Interviewer: A glutamate on a target helix sits in the middle of this site, with several binder side chains gathered around it. The target is a VapC family toxin from Synechococcus elongatus, and the binder is a nanobody.

Target sequence: MIQLLIDTHILVWYLQADHHLDAKTAELLEDTRYDLNVSIVSIWEMAIKSGLGKLSLTIEFKDLKDLLGRLSIAVLPVEFEDIHEYLNLPFFNDHRDPFDRMLIAQSMRRSLRIVSNDSSFDLYNVDRIWI

Starting nanobody: QVQLVESGGGLVQAGGSLRLSCAASGFTFSIISIHWYRQAPGKEREWVAAIGFIVNLIHYADSVKGRFTISRDNAKNTVYLQMNSLKPEDTAVYYCNVRAVTPDGTRVEYWGQGTQVTVSA

Here is the predicted structure of the unmutated complex.
């Protein structure tokens, strides 16, 4: 079973039925050949950005865990080995976001394919899917 | 027993309209979404449209956008595909596809048997 890791803003678009979500990406996220994962770090990022007024959530945060469960989207914990991989990631001039770096680290350590429209992920040894 | 029954297909002249139905029965699982696919003779099956049940996301393939409308009736567990301004290129067998989550969290899909749509010039 191919394992996908969903980027934070793709997750937000999907959960909120945002019309900016590409139809092909929506089809990918509902393709039963894939197991869907989101990092707990993405959940934390959503909480931080919403609290700062930088992300407008239309879903109730208290309902998020149940919503992910009904969609069969697993929430991945941060493990010590993910942090070790994170520490070893090279810095590139324009890619320093700690949330993105943790997603990259988890993708590499856990052999996950990343669903993201951010081409800066291609600087790393990750398998990025964007259709 | 889980069953998907498509209906509403037929023969129609170009520019005409048809409304397809997909009735889902026997489901005790959480339905994520229902999709329409189509397959023309000698071609690969292609995705047409989708409607979400858990998140209310609606999407269309570019080839049908503006002409087709997907909708649902939750009381009847039925999804509709209203097809307007039909073209000969829309001729295909149309399949309903249900995506769901089992109680143990497994993502599963079910296919209907299909309904023929034929659009004459």
């Amino acid at each position: 079973m191919i394992q996908l890791l969903i980027d934070t803003h793709i997750l937000v678009w999907y959960l909120q039925a945002d019309h900016h979500l590409d139809a092909k990406t929506a089809e990918l996220l509902e393709d039963t050949r894939y197991d869907l994962n989101v990092s707990i770090v993405s959940i934390w990022e959503m909480a931080i950005k919403s609290g700062l007024g930088k992300l407008s959530l239309t879903i109730e945060f208290k309902d998020l865990k149940d919503l992910l469960g009904r969609l069969s989207i697993a929430v991945l914990p941060v493990e010590f080995e993910d942090i070790h991989e994170y520490l070893n990631l090279p810095f590139f001039n324009d890619h320093r976001d700690p949330f993105d770096r943790m997603l990259i680290a988890q993708s590499m350590r856990r052999s996950l394919r990343i669903v993201s429209n951010d081409s800066s992920f291609d600087l790393y040894n990750v398998d990025r899917i964007w259709i | 027993q889980v069953q998907l029954v498509e209906s509403g297909g037929g023969l129609v002249q170009a520019g005409g309209s048809l409304r397809l139905s997909c009735a889902a029965s026997g489901f005790t699982f959480s339905i994520i979404s229902i999709h329409w696919y189509r397959q023309a003779p000698g071609k690969e099956r292609e995705w047409v449209a989708a409607i979400g049940f858990i998140v209310n996301l609606i999407h269309y393939a570019d080839s049908v956008k503006g002409r087709f409308t997907i909708s649902r009736d939750n009381a009847k567990n039925t999804v509709y595909l209203q097809m307007n301004s039909l073209k000969p290129e829309d001729t295909a067998v149309y399949y309903c596809n249900v995506r769901a989550v089992t109680p143990d969290g497994t993502r599963v899909e079910y296919w209907g048997q299909g309904t023929q749509v034929t659009v004459s010039a």

How do they meet?

Designer: Every structure and binding verdict here comes from computation, not experiment. Numbering is sequential along each chain, not an antibody scheme. That glutamate, target Glu30, hydrogen-bonds with binder Ser33 and His35 in CDR1. CDR2 covers target Tyr14, Ala17, Arg70 and Leu71, while CDR3 reaches target Glu27, Thr32 and Ser72. Each mutant is compared with the parent sequence, the best design so far.

Interviewer: Is L57M+H59Y+V108S predicted to outperform the parent sequence?

Designer: No, they perform alike, so the parent stays. In CDR2, Met57 keeps leucine's contacts with target Tyr14 and Ala17 and adds Glu30. Tyr59 still lies against target Asp22, Ala23 and Ala26, but lacks histidine's hydrogen bond to the Leu21 backbone. Binder position 108 only grazes the target either way. Gains and losses may cancel.

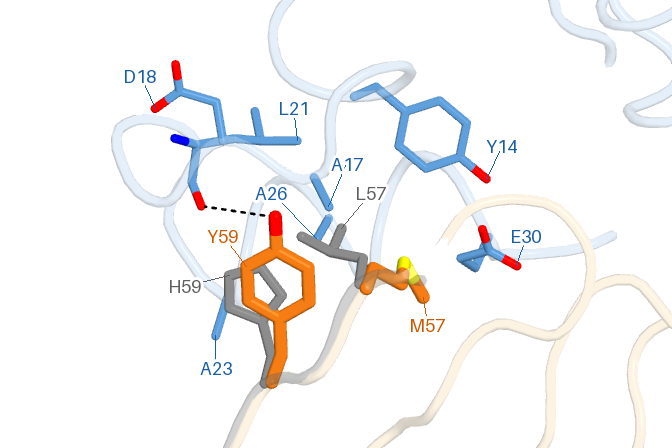
H59Y and L57M near target Tyr14, Ala17, Leu21 and Glu30, with old side chains gray, new ones orange and target residues blue. Here and below, any dashes link polar atoms that lie close in one sampled model; a bond that most other predictions lack is treated as absent in the text.

Interviewer: With R99H+V101W+G105Y+V108N, is the modelled binder less sticky?

Designer: Yes, far less, and no reliable arrangement emerges. In the parent's CDR3, Arg99 forms a salt bridge with target Glu27 and bonds to the Glu30 backbone, while Val101 and Gly105 meet target Ser72. Large rings may crowd that spot, though no swap is isolated.

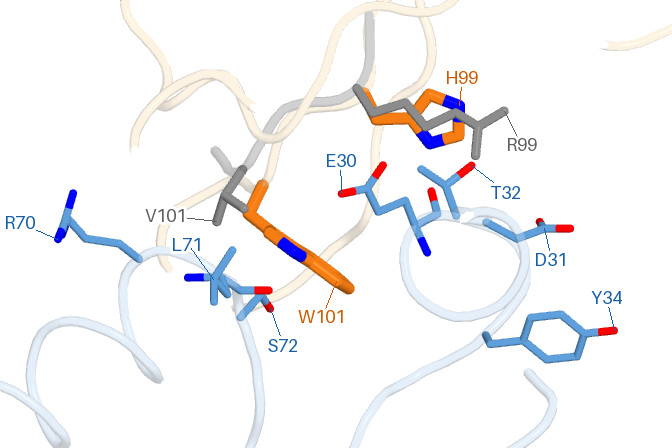
V101W and R99H laid onto the parent's pose, near target Glu30, Thr32 and Ser72.

Interviewer: Does L57Y+T106R reduce predicted affinity?

Designer: No, it leaves it about as is, and neither swap is kept. Tyr57's hydroxyl can do what leucine cannot, and it hydrogen-bonds to target Glu30. But binder positions 55 and 57 lose touch with target Tyr14, and binder His59 loses its backbone bond, perhaps offsetting that. Binder position 106 makes no lasting contact before or after.

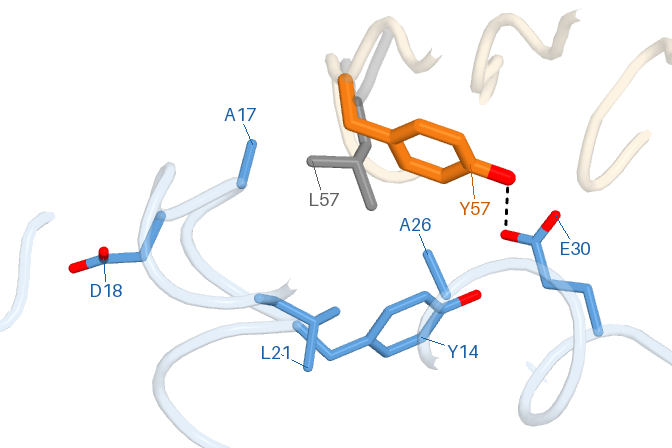
L57Y beside target Tyr14, Ala17 and Glu30.

Interviewer: Does V55G+N56Q+R99I+V101T beat the parent in the predictions?

Designer: No, it falls far short, with no dependable placement. Glycine removes the side chain that rests on target Tyr14 and Leu15, and isoleucine cannot reproduce binder Arg99's charged and polar contacts. Either could matter.

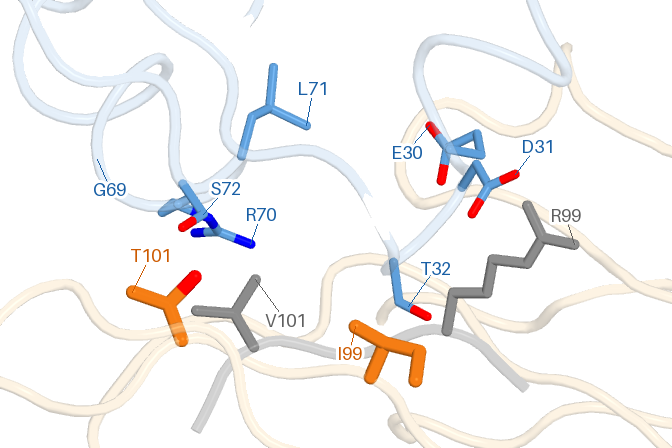
R99I and V101T near target Glu30, Thr32 and Ser72.

Interviewer: Is L57A+R99H expected to be less sticky?

Designer: Yes, much less, and its position on the target is uncertain. Alanine offers little to cover target Tyr14 and Ala17. Histidine is shorter than arginine and mostly neutral, so it probably suits target Glu27 and Glu30 poorly.

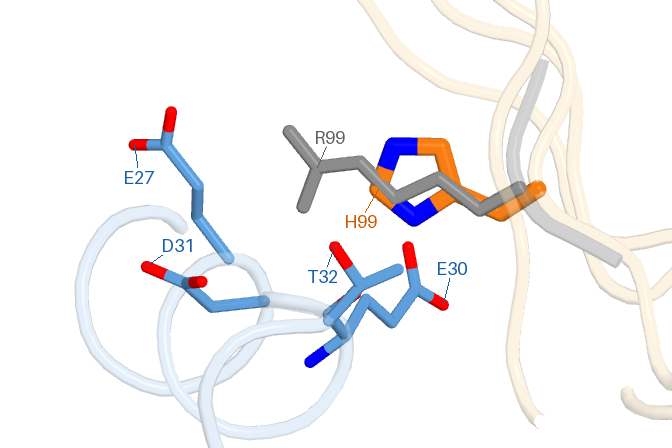
R99H near target Glu27, Glu30 and Thr32.

Interviewer: Does I54N+N56D lower computed affinity?

Designer: Yes, sharply, leaving no convincing complex. Binder Ile54 in CDR2 leans on target Arg70 and Leu71, whereas Asn56 only brushes target Ala17. I suspect the loss of isoleucine's hydrophobic surface, though the new negative charge could contribute.

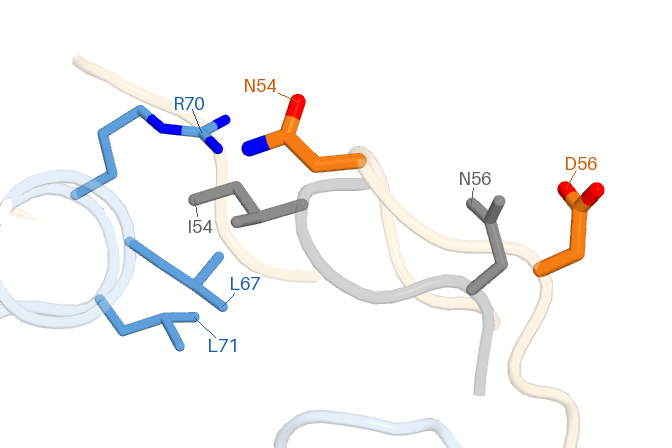
I54N and N56D laid onto the parent's pose, near target Leu67, Arg70 and Leu71.

Interviewer: Is R99P+V101I+E109F predicted to do better than the parent?

Designer: No, far worse, without a settled pose. Proline removes binder Arg99's charge and constrains the base of CDR3. That looks more disruptive than enlarging Val101 beside target Ser72 or replacing Glu109, which hardly reaches target Thr32, but this is inference.

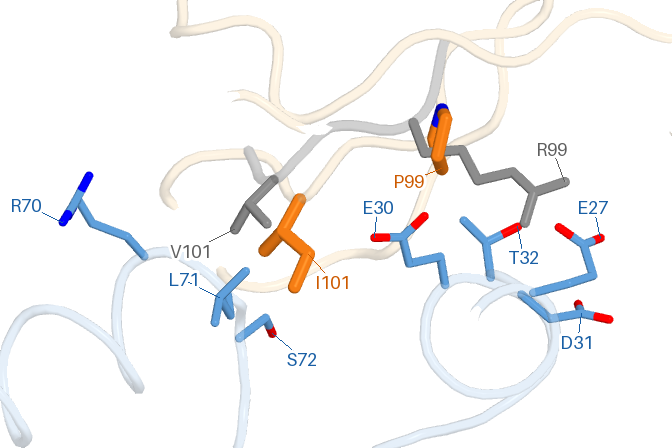
V101I and R99P laid onto the parent's pose, near target Glu27, Glu30 and Ser72.

Interviewer: Does I32F+H59M+R107Y make the modelled binder less sticky?

Designer: Yes, by a wide margin, and it docks unreliably. Binder Ile32 touches target Glu30, while binder His59 and Arg107 hydrogen-bond to the target backbone at Leu21 and Leu29. Methionine cannot replace histidine's bond, and rigid rings may fit poorly at the other positions.

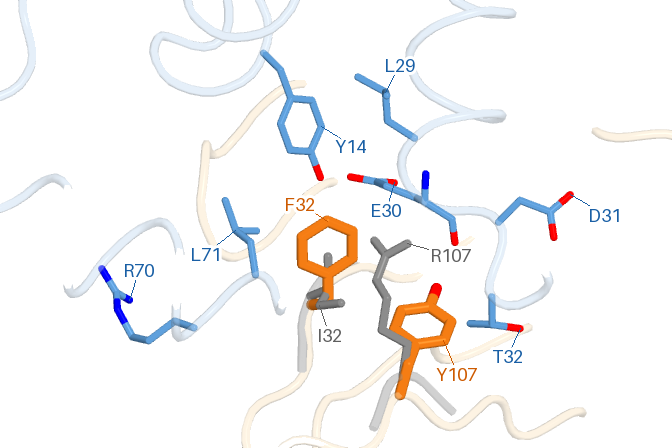
R107Y and I32F laid onto the parent's pose, near target Leu29, Glu30 and Thr32.

Interviewer: Does S33L+L57D+R99P cut predicted affinity?

Designer: Yes, greatly, with no trustworthy pose. All these swaps surround target Glu30. Leucine removes binder Ser33's hydroxyl, proline removes a positive charge, and aspartate brings a negative one nearby. Together they plausibly make the glutamate costly to bury.

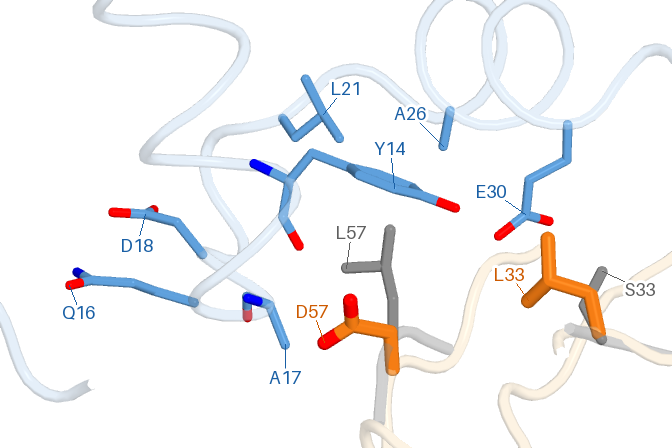
L57D and S33L laid onto the parent's pose, near target Tyr14, Ala17 and Glu30.

Interviewer: Is S30D+I32L+L57Y+R99K predicted to outperform the parent?

Designer: Yes, it does, and it becomes the parent sequence. In CDR1, Asp30 forms a salt bridge with target Arg70, where serine had no steady partner, and Leu32 reaches target Leu71 as well as Glu30. Binder Tyr57 hydrogen-bonds to target Glu30 and touches Ala26.

Binder Lys99 stays against target Glu30 without the Glu27 salt bridge, so that bridge is dispensable here, as is binder His35's bond to Glu30. Since L57Y was neutral alongside T106R, the CDR1 changes are tempting explanations, but neither is tested alone.

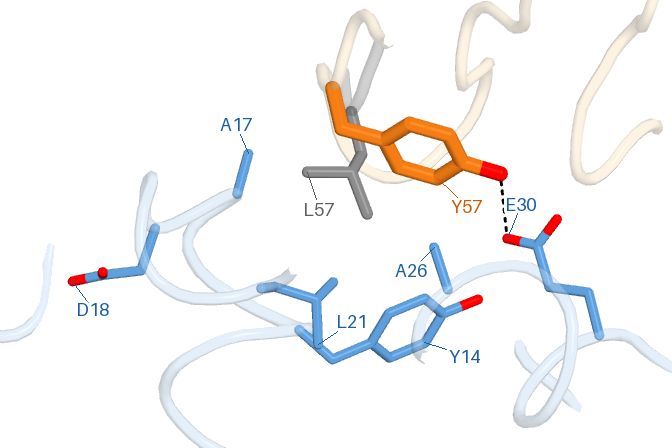
L57Y among target Ala17, Ala26 and Glu30.

Interviewer: With I54L+Y57D+G105K+R107D, is the binder expected to be less sticky?

Designer: Yes, far less, and no clear docking position remains. Binder Tyr57 had bonded to target Glu30, and binder Arg107 to the target backbone at Leu29 and Leu71. Aspartates cannot donate those bonds and may be repelled by target Glu30 and Asp31.

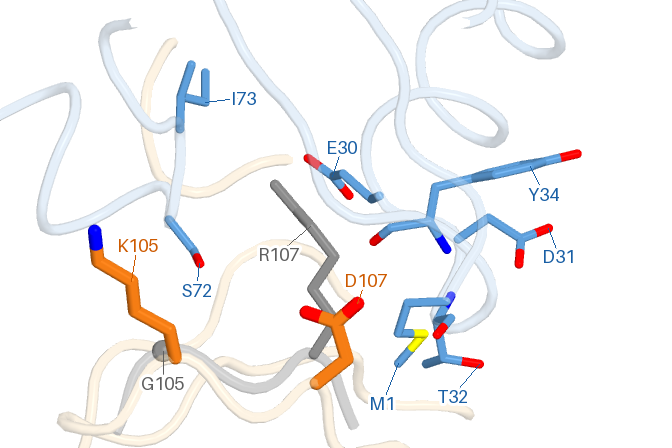
R107D and G105K laid onto the parent's pose, near target Glu30, Asp31 and Ser72.

Interviewer: Does V55S+G105R reduce modelled affinity?

Designer: No, it raises it, and both swaps carry forward. Ser55 gives up valine's contact with target Leu15 but stays on Tyr14 and hydrogen-bonds to its backbone. Arg105 keeps glycine's main-chain bond to target Ser72 and adds one to the Gly69 backbone. Exposed backbone at helix ends often welcomes such donors, which may explain the gain, even though binder Tyr37 loses its bond to target Glu27.

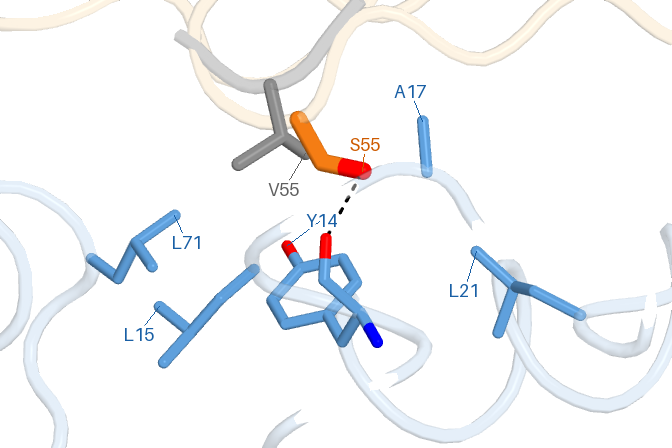
V55S beside target Tyr14, Leu15 and Ala17.

Interviewer: Does D30G+L32V+S33P outdo this parent in the predictions?

Designer: No, it does far worse and cannot be placed with confidence. Glycine removes the salt bridge to target Arg70, valine has less reach toward target Leu71, and proline has no hydroxyl for target Glu30. CDR1 may change shape too.

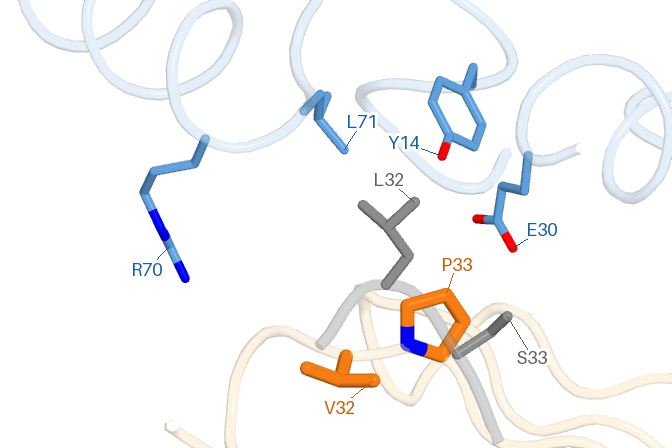
L32V and S33P laid onto the parent's pose, near target Glu30, Arg70 and Leu71.

Interviewer: Is L32I+I54L+S55V computed to be less sticky?

Designer: Yes, less sticky, though it still docks. Binder Ile32 keeps leucine's partners, but Leu54 misses target Leu67, which the parent's isoleucine touches. Val55 regains target Leu15 at the cost of the Tyr14 backbone bond. Binder Tyr57 and His59 also lose contacts with target Leu21. Binder His35 and Tyr37 recover their bonds to the target's glutamates, apparently without compensating.

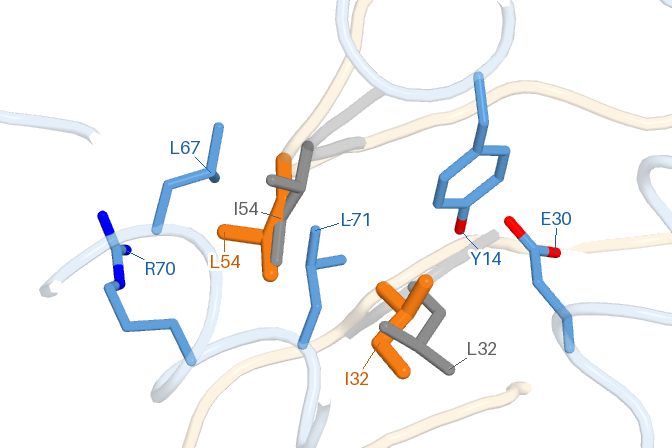
L32I and I54L near target Glu30, Leu67, Arg70 and Leu71.

Interviewer: Does S33G+I54R weaken predicted affinity?

Designer: Yes, severely, and the pose becomes doubtful. Glycine leaves target Glu30 without binder Ser33's hydrogen bond. Arginine puts a positive charge on a hydrophobic patch, next to target Arg70. Either could be enough.

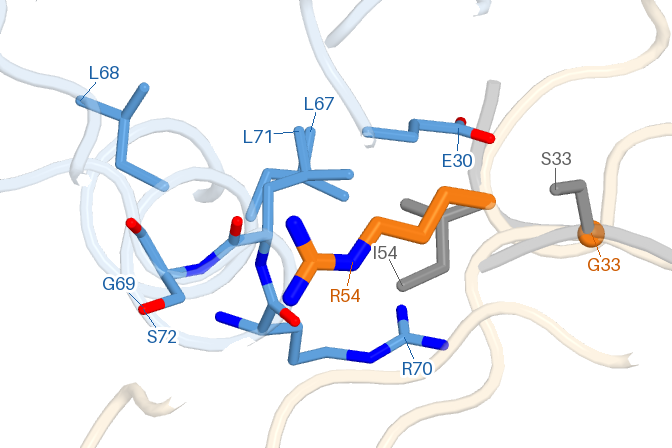
I54R and S33G laid onto the parent's pose, near target Glu30, Arg70 and Leu71.

Interviewer: Is S33L+S55D+R105F expected to outperform the parent?

Designer: No, it underperforms badly, with no credible docked structure. Each swap removes a side-chain hydrogen-bond donor: binder Ser33 serves target Glu30, while Ser55 and Arg105 serve the target backbone at Tyr14 and Gly69. Their combined loss is a likely cause.

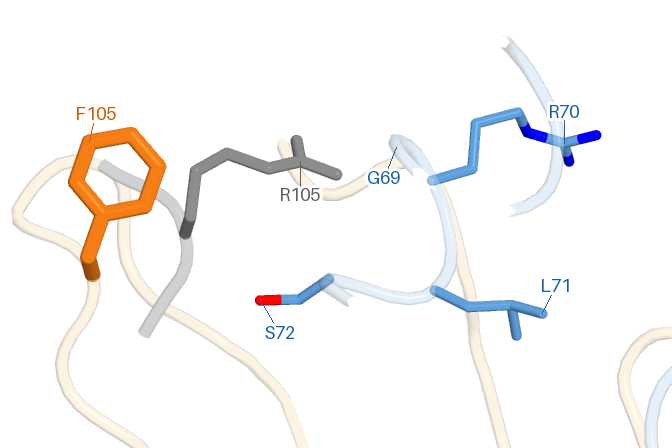
R105F laid onto the parent's pose, near target Gly69, Arg70 and Ser72.

Interviewer: With N56S+T102G+T106G, is the modelled binder less sticky?

Designer: No, it becomes stickier, and this is the new parent sequence. The contacts do not explain why. Ser56 skims target Ala17 as asparagine did, and binder positions 102 and 106 make no sustained contact. Binder Arg107 shifts from target Thr32 toward Asp31. Glycines might let CDR3 settle more easily, but that is conjecture.

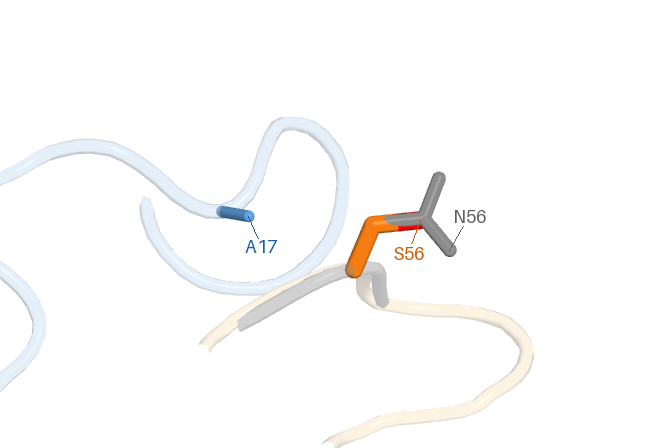
N56S beside target Ala17.

Interviewer: Does L32F+S33I+I54M+R107Y reduce computed affinity?

Designer: Yes, drastically, with no secure pose, so the parent stays. Isoleucine removes binder Ser33's bond to target Glu30, and tyrosine is unlikely to match Arg107's bonds to the target backbone at Leu29, Leu71 and Ser72. Phenylalanine and methionine also reshape the surface facing target Leu71.

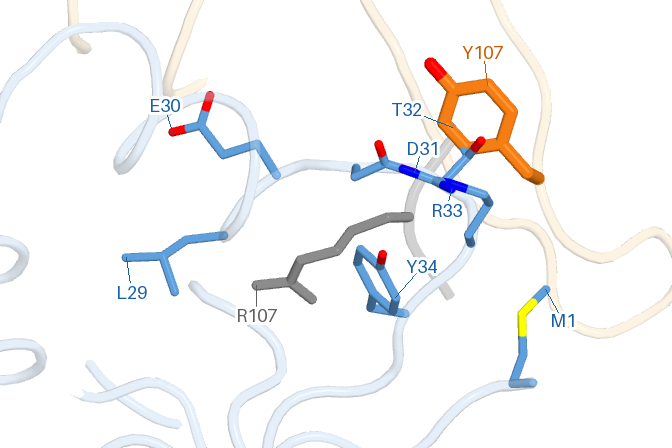
R107Y laid onto the parent's pose, near target Leu29, Glu30 and Asp31.

Interviewer: Which design comes out best overall?

Designer: The one carrying S30D+I32L+V55S+N56S+L57Y+R99K+T102G+G105R+T106G. It is predicted to bind far better than the start, with a confidently modelled interface.

Final sequence: QVQLVESGGGLVQAGGSLRLSCAASGFTFDILSIHWYRQAPGKEREWVAAIGFISSYIHYADSVKGRFTISRDNAKNTVYLQMNSLKPEDTAVYYCNVKAVGPDRGRVEYWGQGTQVTVSA

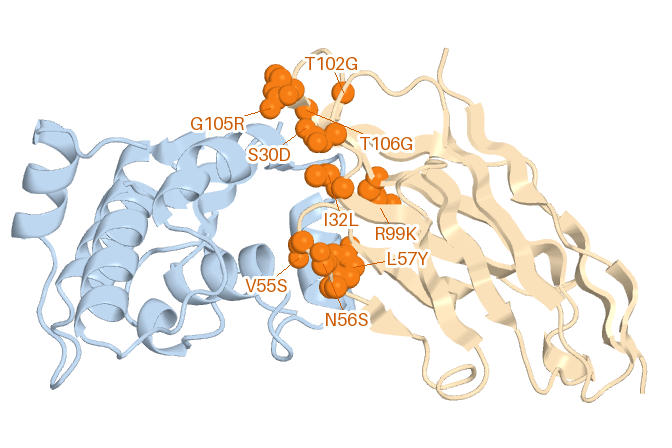
The whole final complex, with the target pale blue, the binder pale orange and side chains that differ from the start as orange spheres.

Interviewer: So what does this target want from a binder?

Designer: The predictions favor surrounding target Glu30 with hydroxyls, from binder Ser33 and Tyr57, and a long positive side chain, lysine or arginine, at binder position 99. Around target Arg70 and Leu71, they favor aspartate at binder position 30 for the charge, with binder Leu32 and Ile54 supplying hydrophobic contact. They also favor hydrogen bonds to exposed target backbone, from binder Ser55, His59, Arg105 and Arg107. Small residues suit the peripheral binder positions 56, 102 and 106.

They disfavor replacing binder Ser33 or Ile54, losing the charge at binder position 99, putting aspartate at 55, 57 or 107, and putting aromatic rings at 32, 105 or 107. All these swaps come in combinations, so the overall pattern is firmer than the verdict on any one position.